Engineer: The binder covers a patch of strands and loops on a Pseudomonas lipoprotein, where exposed hydrophobic side chains lie among polar ones.

The target is: MNALTTTVACLAFASLTSCALKPAEHRSPDRAEPSRTISLAENSDGGGNNCTFNAKTDQVWLNKENHSCKNDEMSYIKLDNVRSAVVIELRSNDCDENKGWTFKLRTIIDPVSTAWISIDQLRSKPLNTIITRGVLLVGTYDGGENITGKLSCVNVTASTQP

The starting minibinder is: QELAAGYPSSGASPEEMLRFLINVISKKAGKKPAEILSVDVDEEAKTAIARIRTPSGKERDVELRKYPTEDPDEVWAVYDPEHNFYDILLQ

Analyst: Every structure and outcome here is computed by a prediction model rather than measured. The binder's first helix lies against target I108, I130 and L136, and its second against I109. Binder V78 and D80 form backbone hydrogen bonds with target D110.

Engineer: With that design as the reference, the first round is G6A+L21R+F85A+D87E. Binder L21 and F85 rest on target I108 and I109, while G6 and D87 graze target N128 and R133. Does affinity rise?

Analyst: No, predicted affinity falls sharply. No reliable bound arrangement emerges. Putting a charge beside one isoleucine and stripping a ring from the other plausibly spoils hydrophobic packing, though the substitutions aren't separated.

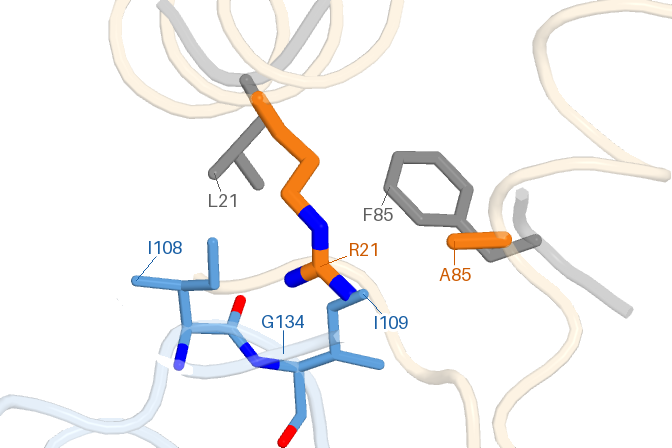
L21R and F85A overlaid on the earlier pose near target I108, I109 and G134, with old side chains gray, new ones orange and target residues blue. Only one of the repeated predictions is pictured each time, with dashes for its possible hydrogen bonds; the text follows the consensus of the predictions, so the two can differ.

Engineer: Binder K28 lies against target I130 and hydrogen-bonds to its backbone; K66 brushes target P162. Does K28I+K66E hurt binding?

Analyst: Yes, it hurts modelled binding. Neither new residue keeps a stable contact, and binder I25 also leaves I130. Reduced coverage of that isoleucine may matter, but so may the charge reversal.

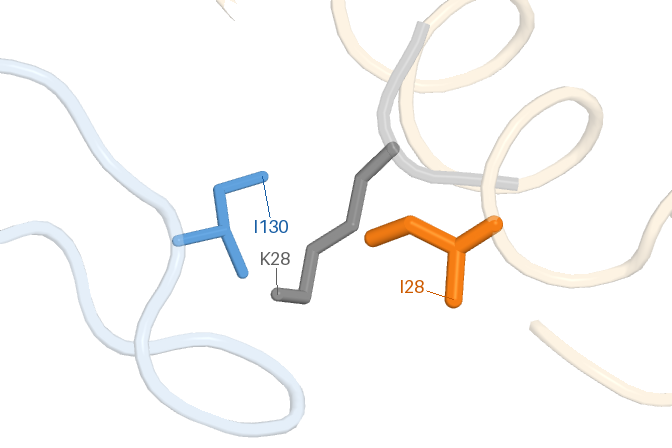
K28I beside target I130.

Engineer: Binder K58 has no lasting target contact, and T69 sits against target S159. Good or bad for binding: K58D+T69S?

Analyst: Neither, as predicted binding is about the same. Binder S69 hydrogen-bonds to target R106, while P68 loses its backbone bond with target T160. Those changes may offset each other. The reference stays.

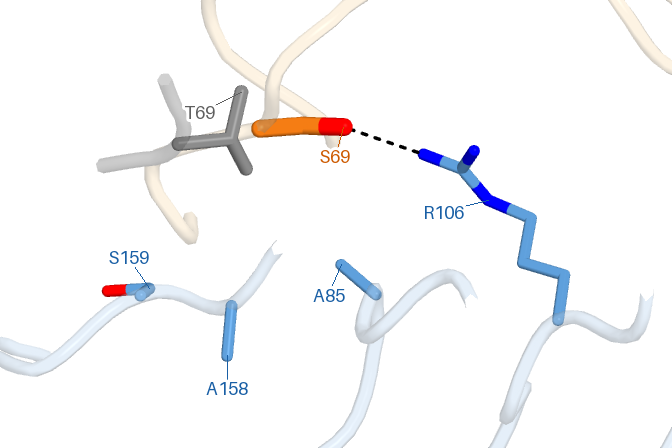
T69S near target A85, R106, A158 and S159.

Engineer: Binder L21 rests on target I108, and P81 skims target D110 and P111. In short, what is the expected effect of L21Q+P81F?

Analyst: It's expected to diminish binding greatly. The model finds no convincing placement. A polar amide may be a poor partner for I108, and removing proline could loosen the loop that meets D110.

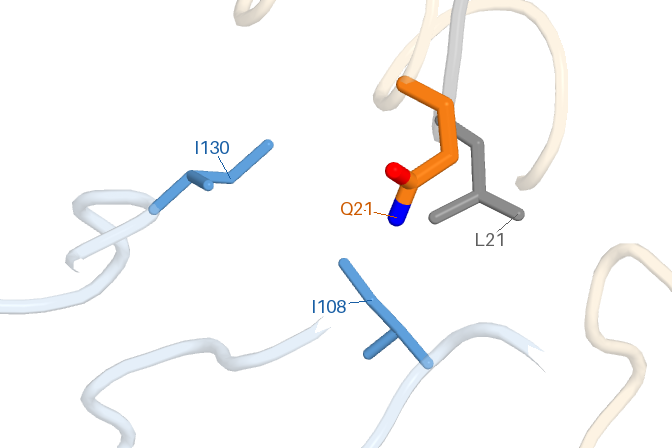
L21Q near target I108 and I130.

Engineer: Next is L21Y+V24I+P68L+V78K. Binder L21 and V24 contact target I108 and I130; P68 and V78 make backbone bonds with target T160 and D110. Which way does binding move?

Analyst: Far downward, in the prediction. The complex is too uncertain to read. Lysine could disturb the strand beside D110, but any of the substitutions might contribute.

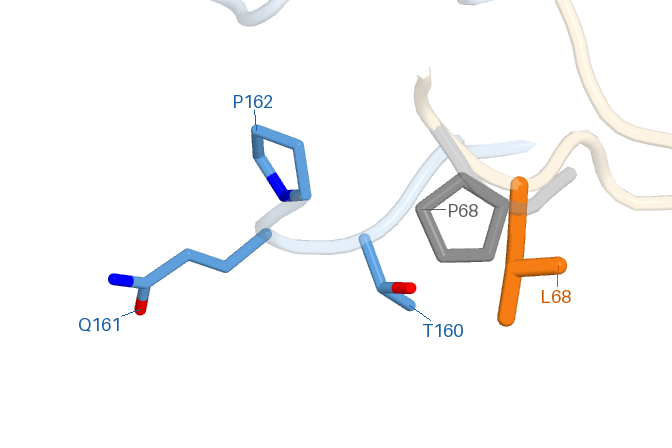
P68L overlaid on the earlier pose near target T160, Q161 and P162.

Engineer: Binder Y7 lies against target R106 and L136, while A77 only just reaches target S84 and I108. Does Y7I+A77V gain affinity?

Analyst: No, it reduces predicted affinity. Binder V77 meets S84, but I7 holds no contact, and V75 leaves target A85. A flat ring probably reaches along the arginine better than a shorter, branched side chain.

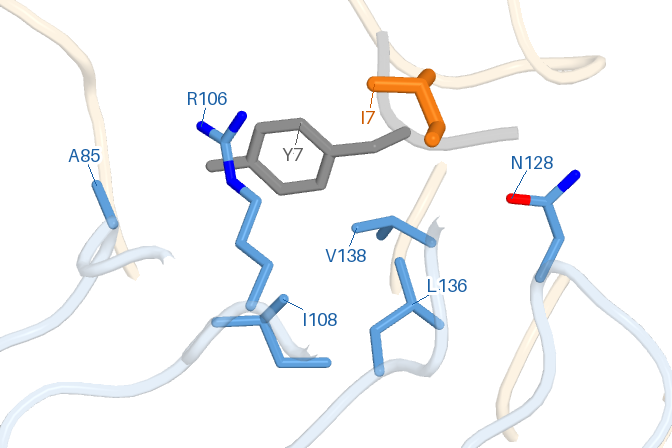
Y7I near target R106, I108 and L136.

Engineer: Binder G6 grazes target N128. Does G6A alone hurt binding?

Analyst: No, it helps predicted binding and becomes the reference. Alanine still only grazes N128, so contacts don't explain the gain. It may stiffen the loop leading into Y7, since it allows fewer backbone conformations than glycine.

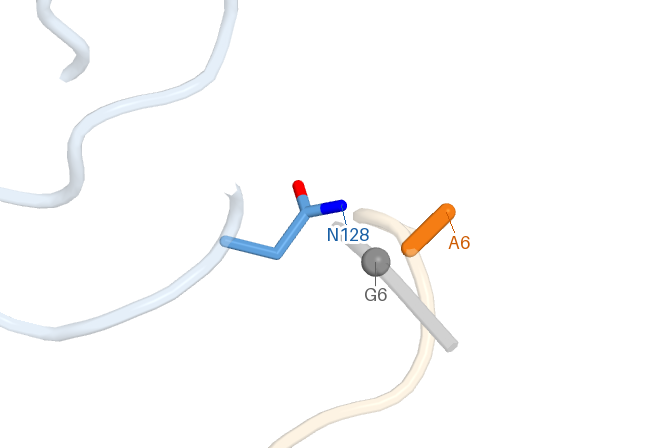
G6A beside target N128.

Engineer: Binder V24 contacts target I130, K66 brushes P162, and E70 meets T57. Binder Y86 rests on target I109 and R133 and hydrogen-bonds to the G134 backbone. Good or bad: V24M+K66E+E70G+Y86T?

Analyst: Very bad for modelled binding. Binder M24 keeps I130, but G70 and T86 lose their partners. The binder shifts, its F20 leaving target L136 and its D80 forming a salt bridge with R133. Threonine's short reach is a likely contributor, though it isn't isolated.

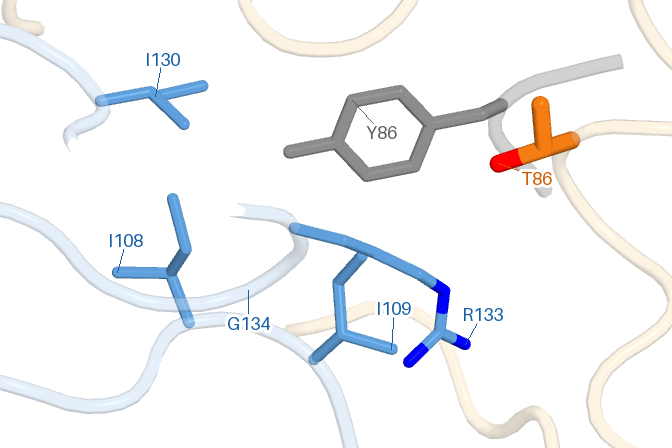
Y86T near target I109, R133 and G134.

Engineer: Binder L3 has no persistent target contact, and K66 brushes target P162. What should I expect from L3F+K66R?

Analyst: Much weaker predicted binding. Binder F3 finds no partner and R66 still only brushes P162, so the contacts leave this loss unexplained.

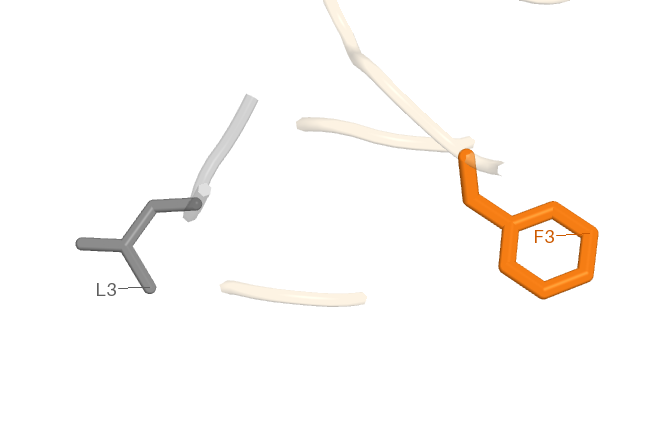
L3F with the old binder overlaid on the new pose and no target residue close enough to draw.

Engineer: Neither binder M17 nor W76 holds a target contact. Which direction does binding take with M17Q+W76K?

Analyst: Steeply downward in the model, which no longer places the binder reliably. These hydrophobic residues may support the binder's own fold, an effect that target contacts wouldn't reveal.

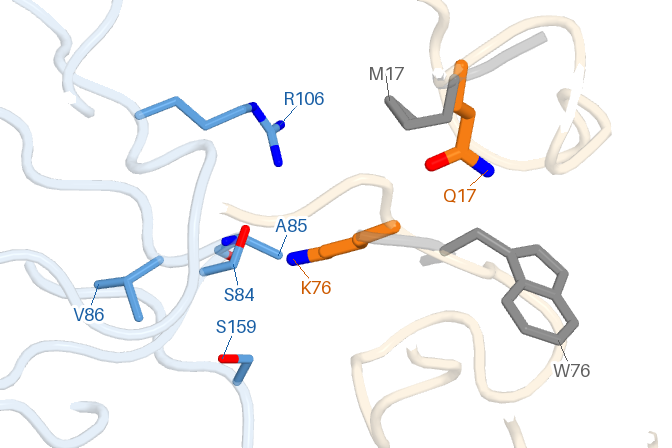
W76K and M17Q overlaid on the earlier pose, with target S84, A85, R106 and S159.

Engineer: Binder M17, again, has no stable target partner. Is M17S alone a gain in affinity?

Analyst: No, predicted affinity drops a long way. Serine has no partner either. Binder T69 and V75 leave target S159 and A85, while A6, Y7 and Y79 gain contacts with target N128, I108 and D110. The effect seems indirect and may depend on the surrounding sequence.

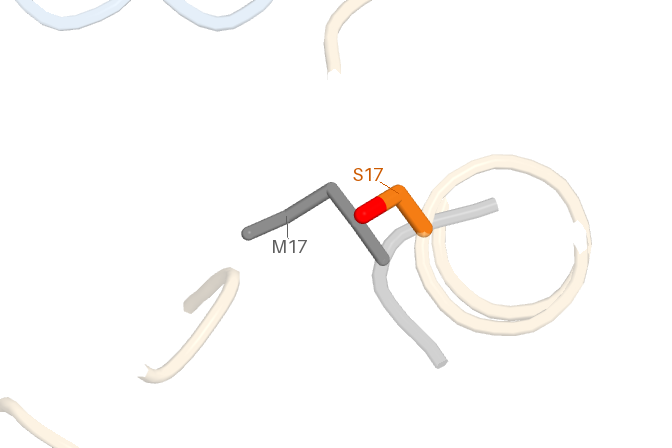
M17S, with no target residue close enough to draw.

Engineer: Now L3Y+Y7H+L21F+F85Y. Binder L3 is unpartnered, Y7 contacts target R106 and L136, L21 contacts I108, and F85 contacts I109. Does this hurt binding?

Analyst: Yes, it badly hurts predicted binding. Binder F21 reaches both isoleucines and D87 gains a salt bridge with target R133, but H7 keeps only R106 and Y85 loses I109. The added hydroxyl at 85 may fit poorly on that hydrophobic patch.

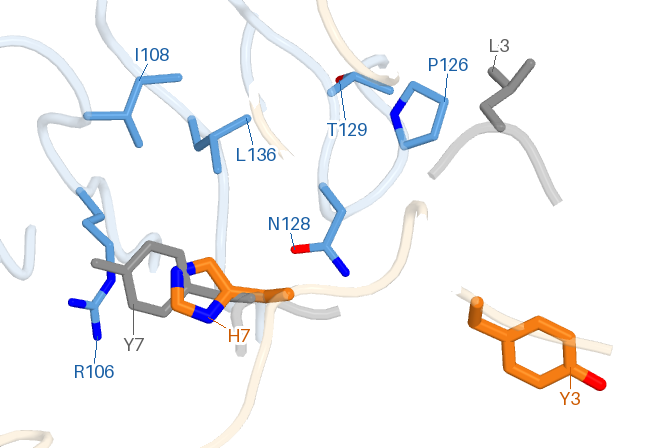
Y7H and L3Y near target R106, N128 and L136.

Engineer: Binder D80 and F85 both rest on target I109, and D80 makes a backbone bond with D110. Good or bad: D80N+F85W?

Analyst: Very bad, by the prediction. Binder N80 keeps the backbone bond but leaves I109. W85 spreads over target I109, R133 and G134, while binder Y86 loses I109 and its bond to G134. The larger ring may be displacing its neighbour.

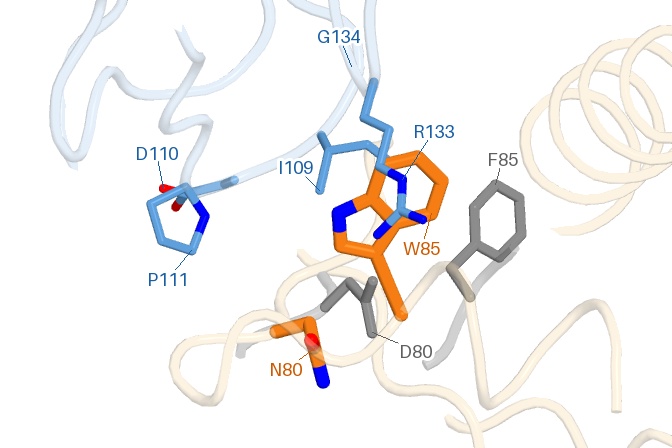
D80N and F85W near target I109, D110, R133 and G134.

Engineer: Binder L21 contacts target I108, I52 has no partner, P68 makes a backbone bond with target T160, and E70 meets T57. What is the expected effect of L21Y+I52V+P68E+E70A?

Analyst: It's expected to enhance binding, and becomes the reference. Binder Y21 rests on I108 and hydrogen-bonds to its backbone, E68 keeps the T160 bond, and A70 grazes target T157. Binder V78 gains a backbone bond to target S84, and K46 reaches P162. Tyrosine offers both a hydrophobic face and a hydroxyl, but L21Y also appears in an earlier losing combination, so it can't take sole credit.

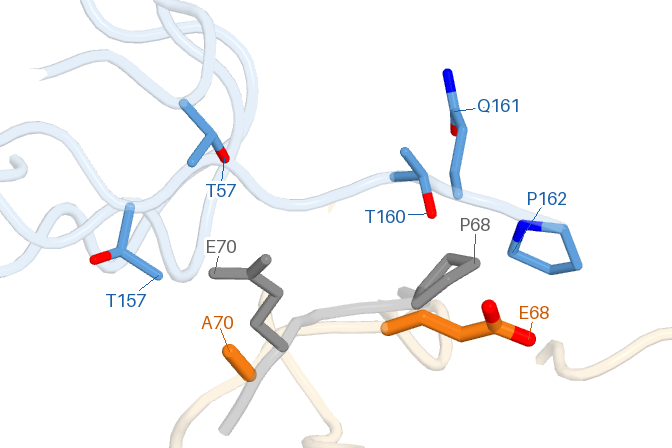
P68E and E70A near target T57, T157 and T160.

Engineer: Binder A45 skims target P162, while D80 rests on I109 and bonds with the D110 backbone. Where does binding go with A45K+D80Q?

Analyst: Downward in the prediction. Binder K45 still skims P162. Q80 keeps the backbone bond but leaves I109, as asparagine does, and the Y21 and V78 bonds to target I108 and S84 disappear. Aspartate may hold this loop in a better shape than either amide.

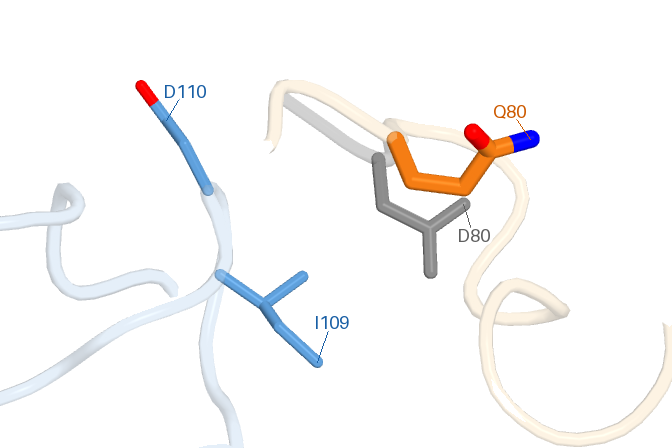
D80Q near target I109 and D110, with the old binder overlaid on the new pose.

Engineer: Binder M17 has no target partner, and K28 hydrogen-bonds to the backbone of target I130. Does M17S+K28S gain affinity?

Analyst: Yes, predicted affinity improves, making this the reference. Binder S17 remains unpartnered, S28 nestles against I130, and I25 gains target I108. Meanwhile binder Y7 leaves L136, and the Y21 and V78 bonds to I108 and S84 are lost. Serine at 28 may let the helix settle in a way isoleucine doesn't. Since M17S alone fares badly in an earlier reference, either K28S or the intervening substitutions apparently alter its effect.

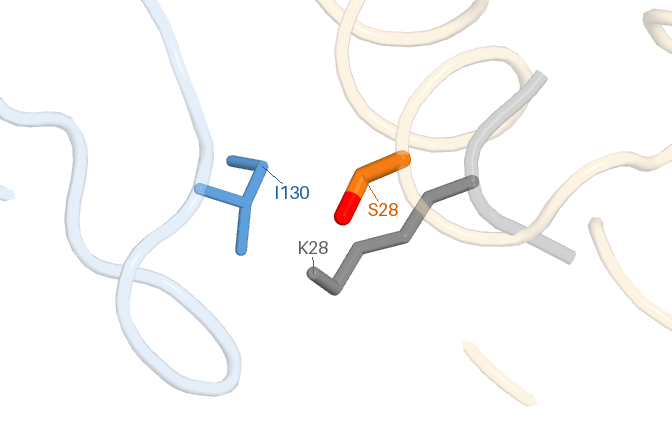
K28S beside target I130.

Engineer: Which design is best overall?

Analyst: This one, with far better predicted binding than the start and a confidently modelled interface. It carries G6A+M17S+L21Y+K28S+I52V+P68E+E70A.

Its sequence is: QELAAAYPSSGASPEESLRFYINVISKSAGKKPAEILSVDVDEEAKTAIARVRTPSGKERDVELRKYETADPDEVWAVYDPEHNFYDILLQ

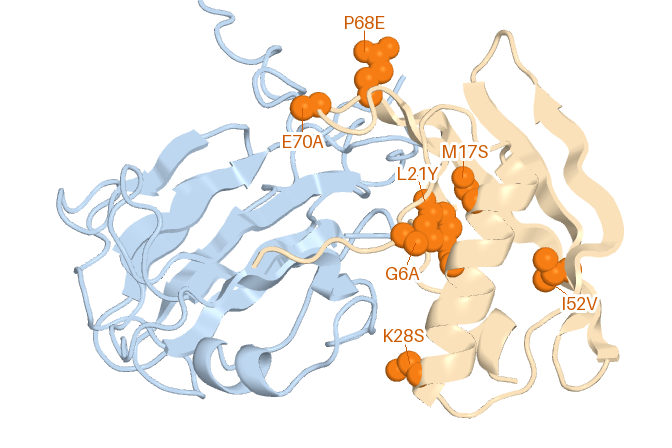
The final complex, with the target pale blue, the binder pale orange and side chains differing from the start as orange spheres.

Engineer: What does this target want from a binder?

Analyst: The predictions favor covering its exposed hydrophobic residues: binder F20 on target L136, Y21 and I25 on I108, V24 and a small S28 on I130, and F85 and Y86 on I109. They also favor tyrosine at binder position 7 against target R106, preceded by alanine.

Polar anchors complete the modelled interface. Binder V78 and D80 pair with the backbone of target D110, Y67 also hydrogen-bonds to D110, E68 pairs with T160, and Y86 reaches the G134 backbone.

The predictions argue against arginine or glutamine at binder position 21, amides at 80, and replacing Y7, F85 or Y86, though all that evidence comes from combined substitutions. They also advise against treating residues outside the interface as freely changeable, or assuming that a substitution behaves alike in every sequence.